# A nanobody against a TnsA endonuclease N-terminal domain-containing protein

A surface that mixes oily side chains, charges and exposed backbone poses a chemical problem: a binder must cover the nonpolar parts while replacing the hydrogen bonds that buried polar groups would otherwise make with water. The site on this target, a TnsA endonuclease N-terminal domain-containing protein, presented such a mixture across strands, loops and helices.

Target sequence: MSSTWFAHPVERGIERIFDEHGIERQYEPHTFVLERLSDGTVHEAFTPDFFLPDLGLYVECTVMRQAVATRKRRKARKAQKLGVNVEVLFRADIERLASHWRLRRLEHAARARPPSRRGAPSVRGMHA

Starting nanobody (VHH) sequence: QVQLQESGGGLVQAGDSLRLSCTTSGSISSFVAVGWFRQAPGEEREFGASIYSGGTTYYADSVKGRFTISRDNAKNTVYLQMNSLKAEDTAVYYCAALSPGYYYPDNFFNYWGQGTQVTVSS

Folding the sequences together gives this model.
Amino acid sequence: MSSTWFAHPVERGIERIFDEHGIERQYEPHTFVLERLSDGTVHEAFTPDFFLPDLGLYVECTVMRQAVATRKRRKARKAQKLGVNVEVLFRADIERLASHWRLRRLEHAARARPPSRRGAPSVRGMHA
Amino acid sequence: QVQLQESGGGLVQAGDSLRLSCTTSGSISSFVAVGWFRQAPGEEREFGASIYSGGTTYYADSVKGRFTISRDNAKNTVYLQMNSLKAEDTAVYYCAALSPGYYYPDNFFNYWGQGTQVTVSS
């Protein structure tokens, strides 16, 4: 069953990009503590919108005004200093990321095949 | 009851290379990520490098280009190759793992080794 439940419209658009490029994703699967008070209480936490297991990447999506994007980037920078591979991305950035990953995957699959026998000619006239 | 055991630390001269190993008691593919942190005397623990279960690597700016993280899944071992070492790389190096479960731990990575000392003399 594809996502028939009501997700935020922006997130549905992003999920379609992932689907079109064959990218697995987990919606908000992980919350990271950014700061604790002296009594151990969590003061600030960060839950990126997606984790993409195949890319090893957390994605925080933004389509919001600059002030909201700035707060998201501040949280992401704190998480990055603690070792979290996370990016704050607009839709166009996600499209570029997805296209690049798809090409990399296709190249990897081509290398994993046994090479043709030595001396076999390239396909004649193959253009670029 | 995950156990992480670091090895390969020691005393080296500036410009030298050193390889650290981290062996896990379970399959390393069962973690979201395995990585290396370091802590110099009097400083906070600092992220160095990590490798995610899909093979993607991630580096702090201070070590990018000089350090390389890699893994051998059959040996349940993660390696940190450290090249062009500098005095400021002197620290205790900790292996750490991020499990897939709940990610509300005391630290981002919820399993830690005991650390191995790396000392770089000039």

All structures and effects on binding described here were inferred by computation, not observed in experiments. Residues are numbered sequentially along each chain, without an antibody numbering scheme. Each variant was built on and compared with the reference, meaning the best design up to that point.

## Y to F at position 58

In CDR2 of the starting binder, Y58 rested against target Q80, G83, V84 and N85. Swapping it for F gave a predicted gain, and the variant became the reference. F58 kept the same partners, which suggested that the ring did the useful work and that the hydroxyl may have cost something to bury.

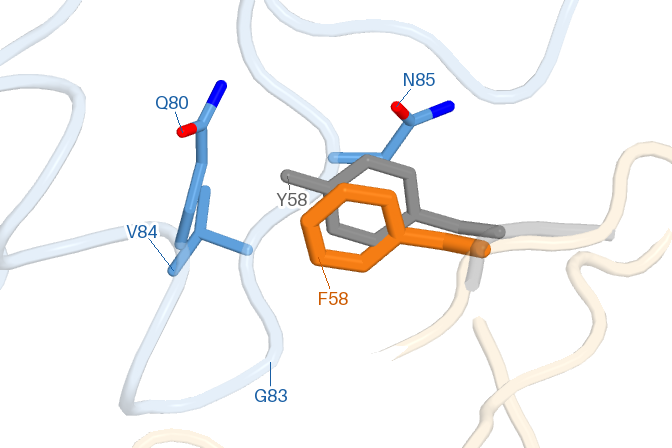
Y to F at position 58, with the old side chain in gray, the new one in orange, and target Q80, G83, V84 and N85 in blue. Throughout, dashed lines are the polar contacts of just the one model drawn; the text goes by what most predictions agree on, which may be fewer bonds.

## F to V at position 109

F109, in CDR3, only grazed target L82 and G83. With V in its place, the variant scored far below the reference and was dropped. No reliable binding geometry emerged. Such slight contacts did not explain the result, although the ring may have supported the binder's own loop.

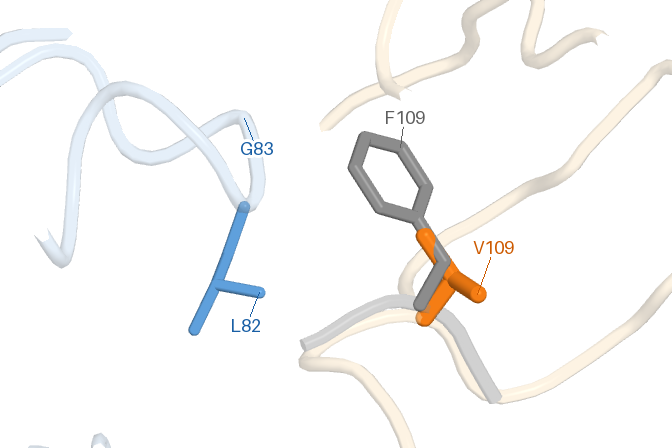
F to V at position 109, overlaid on the earlier pose beside target L82 and G83.

## F to W at position 58, Y to W at position 104 and F to M at position 108

Before these swaps, F58 lay against target Q80 and G83 through N85. In CDR3, Y104 hydrogen-bonded to target H30 and touched both H30 and F32, while F108 met target F32, Y58, G83 and V84.

The combination brought a large predicted loss and was discarded. The binder could not be placed with confidence. The larger rings may have crowded the interface, or M may have been a poor substitute for a flat ring, but no swap could be singled out.

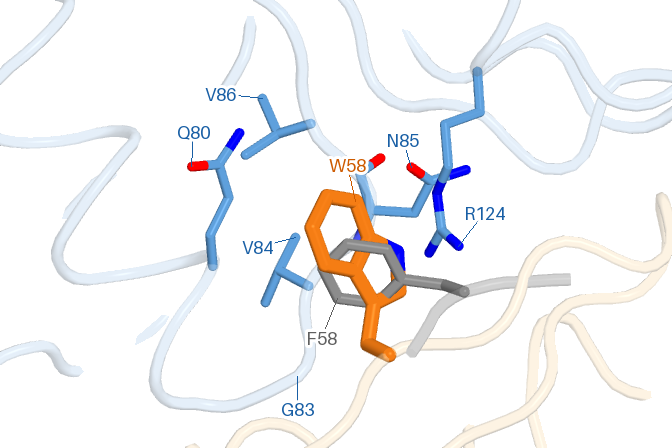
F to W at position 58, with target Q80, G83 through V86, and R124.

## F to L at position 58

This swap put a branched aliphatic side chain where F58 touched target Q80, G83, V84 and N85. It scored far below the reference, so F stayed. L58 lost Q80 while keeping the other partners, and new hydrogen bonds from binder S50 and S53 to the backbone of target G83 and P53, respectively, did not compensate. The reach and flat face of the ring probably mattered beyond simple hydrophobicity.

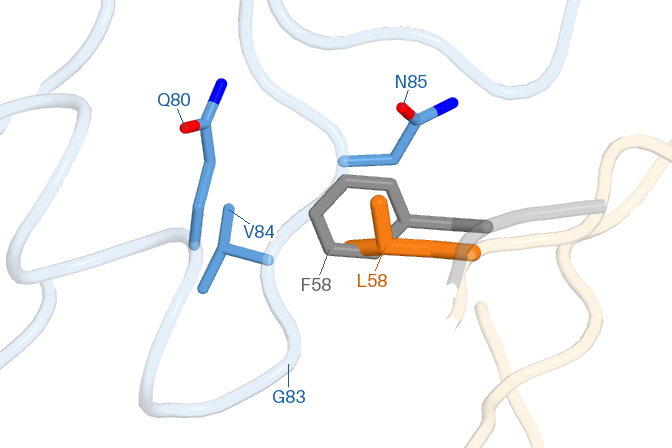
F to L at position 58, beside target Q80, G83, V84 and N85.

## Y to Q at position 52

Y52, in CDR2, nestled against target F51, G56 and N85 and hydrogen-bonded to the backbone of G83 and N85. A large predicted loss followed the swap to Q, which was not kept. The complex had no dependable arrangement. Q can form hydrogen bonds, but it presumably could not replace the ring's packing.

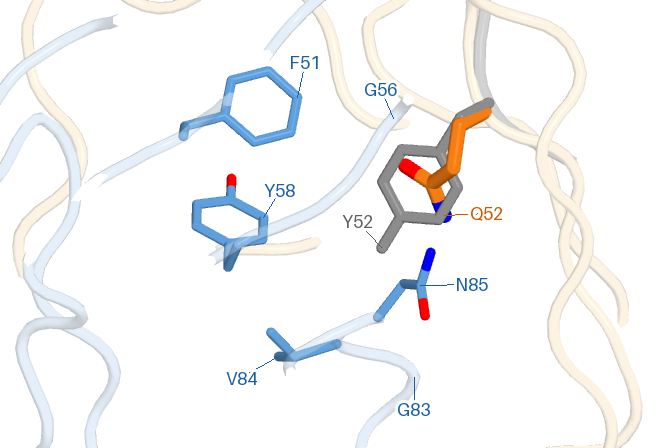
Y to Q at position 52, overlaid on the earlier pose near target F51, G56, G83 and N85.

## G to S at position 54

G54, also in CDR2, made only glancing contact with target P53 and D54. The S variant scored above the reference and replaced it. S54 settled against target D54 and hydrogen-bonded to the backbone of G56. A small polar residue seemed to suit this spot, engaging exposed backbone with little added bulk.

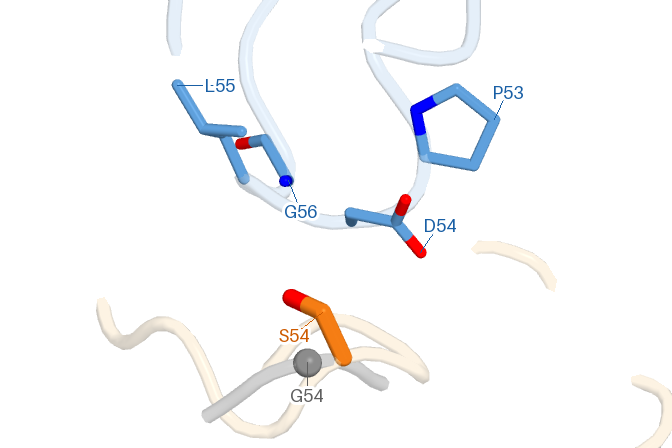
G to S at position 54, with target P53, D54, L55 and G56.

## Y to K at position 103

In CDR3, Y103 brushed target T31. Swapping it for K left the prediction essentially unchanged, and the reference kept Y. K103 made a backbone-to-backbone hydrogen bond with T31, a contact that needs no particular side chain and apparently offered no net benefit here.

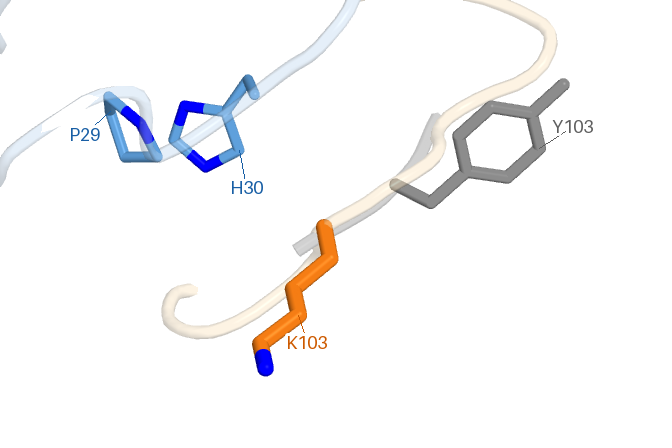
Y to K at position 103, with the old binder overlaid on the new pose near target P29 and H30.

## S to M at position 50

The small CDR2 residue S50 lay just within reach of target G83. Lengthening it to M produced a large predicted loss, and S was retained. The binder's placement became uncertain, possibly because there was too little room for M so close to the target backbone.

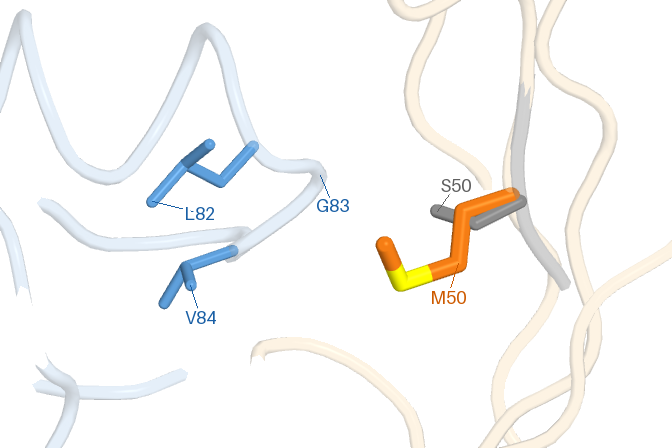
S to M at position 50, overlaid on the earlier pose beside target L82, G83 and V84.

## Y to R at position 52

Here R replaced the Y that touched target F51, G56 and N85 and bonded to the G83 and N85 backbone. The variant scored far below the reference and was set aside. It yielded no trustworthy model of the complex. A flexible, charged side chain was probably a poor match for the nonpolar face of F51.

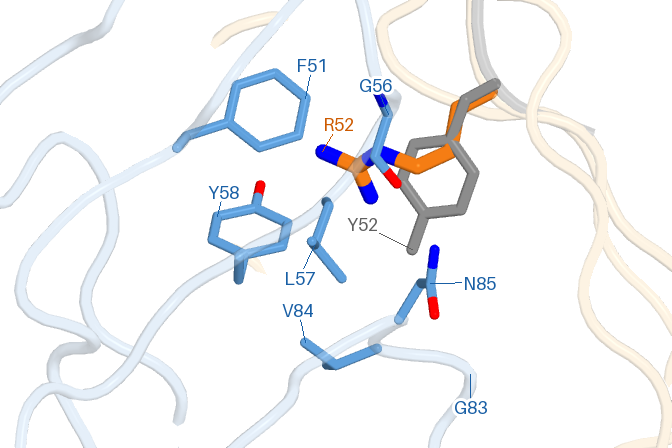
Y to R at position 52, overlaid on the earlier pose near target F51, G56, G83 and N85.

## Y to L at position 103

Y103, with its faint contact to target T31, was swapped for L. The result was about level with the reference, which stood. L103 touched T31 just as lightly, while binder F109 gained contact with target G83. Similar outcomes for Y, K and L implied that this side chain contributed little.

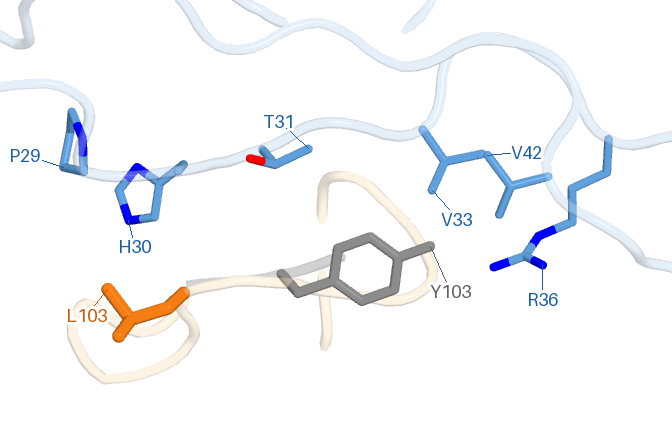
Y to L at position 103, with target residues including P29, H30 and T31.

## Y to S at position 52

This swap kept a hydroxyl but removed the ring that lay against target F51, G56 and N85. The predicted loss was large, and Y remained. No clear binding mode was found. S was likely too short to fill the space or reproduce the hydrogen bonds to the target backbone.

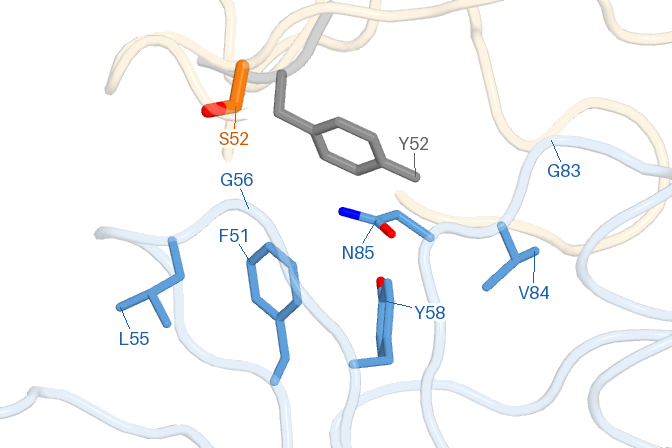
Y to S at position 52, with target residues including F51, G56, G83 and N85.

## Y to W at position 52

W placed a larger aromatic group where Y52 met target F51, G56, G83 and N85. This variant scored far below the reference and was not carried forward. Its position on the target was unresolved. Together with Q, R and S, it suggested that the site needed the particular size, ring and hydroxyl of Y.

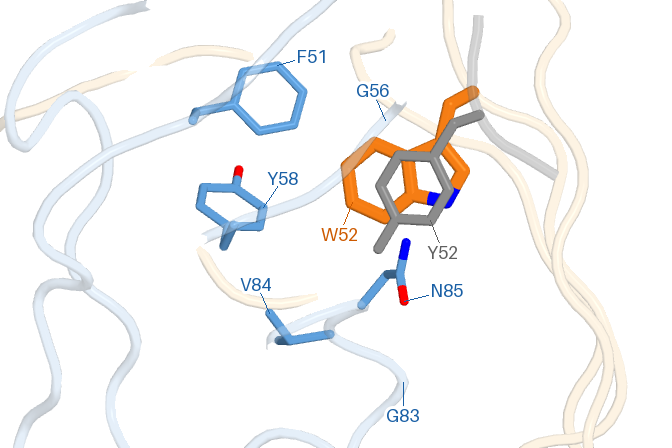
Y to W at position 52, near target F51, G56, G83 and N85.

## Y to K at position 103, P to L at position 105 and N to G at position 107

These CDR3 positions were loosely engaged: Y103 skimmed target T31, P105 skimmed V33, and N107 had no lasting partner on the target. Together the swaps gave a predicted gain, and all were carried into the new reference.

K103 hydrogen-bonded to the backbone of target E28, and L105 lay against H30 and F32. Backbone-to-backbone hydrogen bonds joined K103 to T31, L105 to T31 and V33, and G107 to V33. Elsewhere, binder F47 reached target K81, and S50 bonded to the G83 backbone.

The loop appeared to pair with the edge of a target strand. Replacing P frees a backbone NH, and G permits turns that other residues resist, so both may have helped. K alone had made little difference, but the other swaps were never isolated, leaving the credit with the combination.

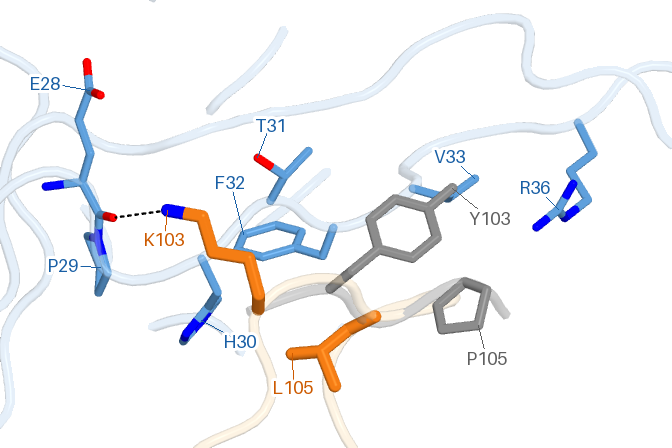
P to L at position 105 and Y to K at position 103, with target E28 through V33 and R36.

## L to H at position 105

L105 covered target H30 and F32 while its backbone paired with T31 and V33. Swapping it for H caused a large predicted loss, so L was kept. The modelled complex was too uncertain to interpret. Since H also has a backbone NH, its polarity or shape was the likelier problem at a position that had accommodated nonpolar P and L.

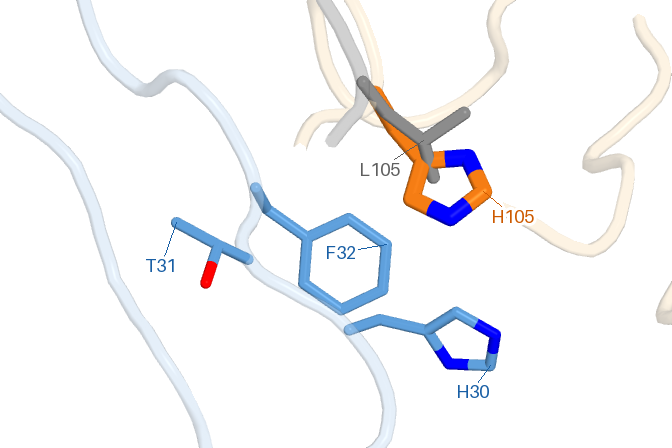
L to H at position 105, beside target H30, T31 and F32.

## Y to L at position 52, T to R at position 56 and D to Q at position 106

In the reference, Y52 engaged target F51, G56, G83 and N85, T56 in CDR2 hydrogen-bonded to the target L55 backbone, and D106 in CDR3 formed a salt bridge with target R36. The variant scored far below the reference and was dropped. It gave no reliable contacts. Losing Y52 could have been enough, given the earlier swaps there, but the bulk of R and the loss of the negative charge may also have contributed.

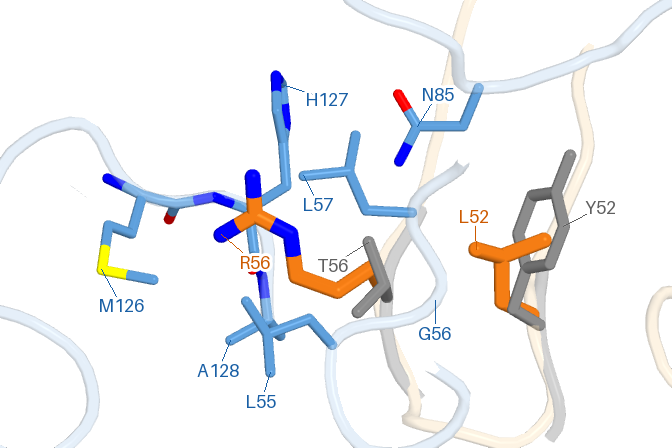
Y to L at position 52 and T to R at position 56, overlaid on the earlier pose near target L55, G56, L57 and N85.

## The resulting design

Best design overall: QVQLQESGGGLVQAGDSLRLSCTTSGSISSFVAVGWFRQAPGEEREFGASIYSSGTTFYADSVKGRFTISRDNAKNTVYLQMNSLKAEDTAVYYCAALSPGYKYLDGFFNYWGQGTQVTVSS

This design carried F58, S54, K103, L105 and G107 as its changes. It scored far above the starting nanobody, and its interface was predicted with confidence.

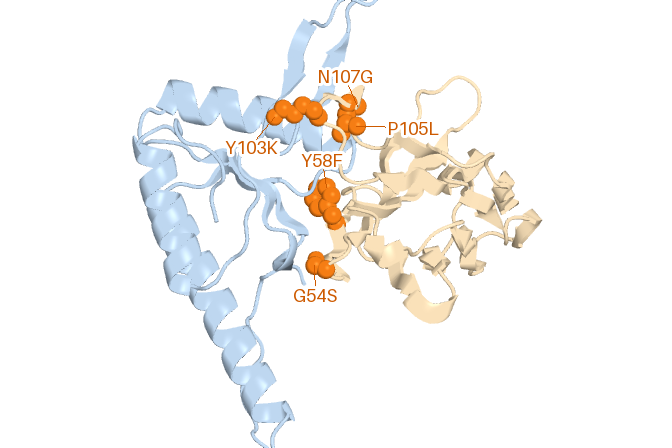
The whole final complex, with the target in pale blue, the binder in pale orange and the side chains that differ from the start as orange spheres.

## What the target wanted from a binder

The predictions favored an aromatic core in CDR2: Y52 against target F51 and bonded to the G83 and N85 backbone, with F58 reaching from Q80 to N85. Around it, the small polar residues S50, S54 and T56 hydrogen-bonded to target backbone. Binder V32, F37, F47 and F108 added nonpolar cover, although none was changed alone.

In CDR3, the predictions favored a backbone able to pair with target T31 and V33, with nonpolar L105 against H30 and F32, flexible G107, and acidic D106 facing R36. Position 103 tolerated varied side chains.

The swaps to avoid, by these predictions, were replacing Y52, trading the ring at position 58 for L, enlarging S50 to M, putting H at position 105, and shrinking F109 to V, even though F109 made little contact with the target.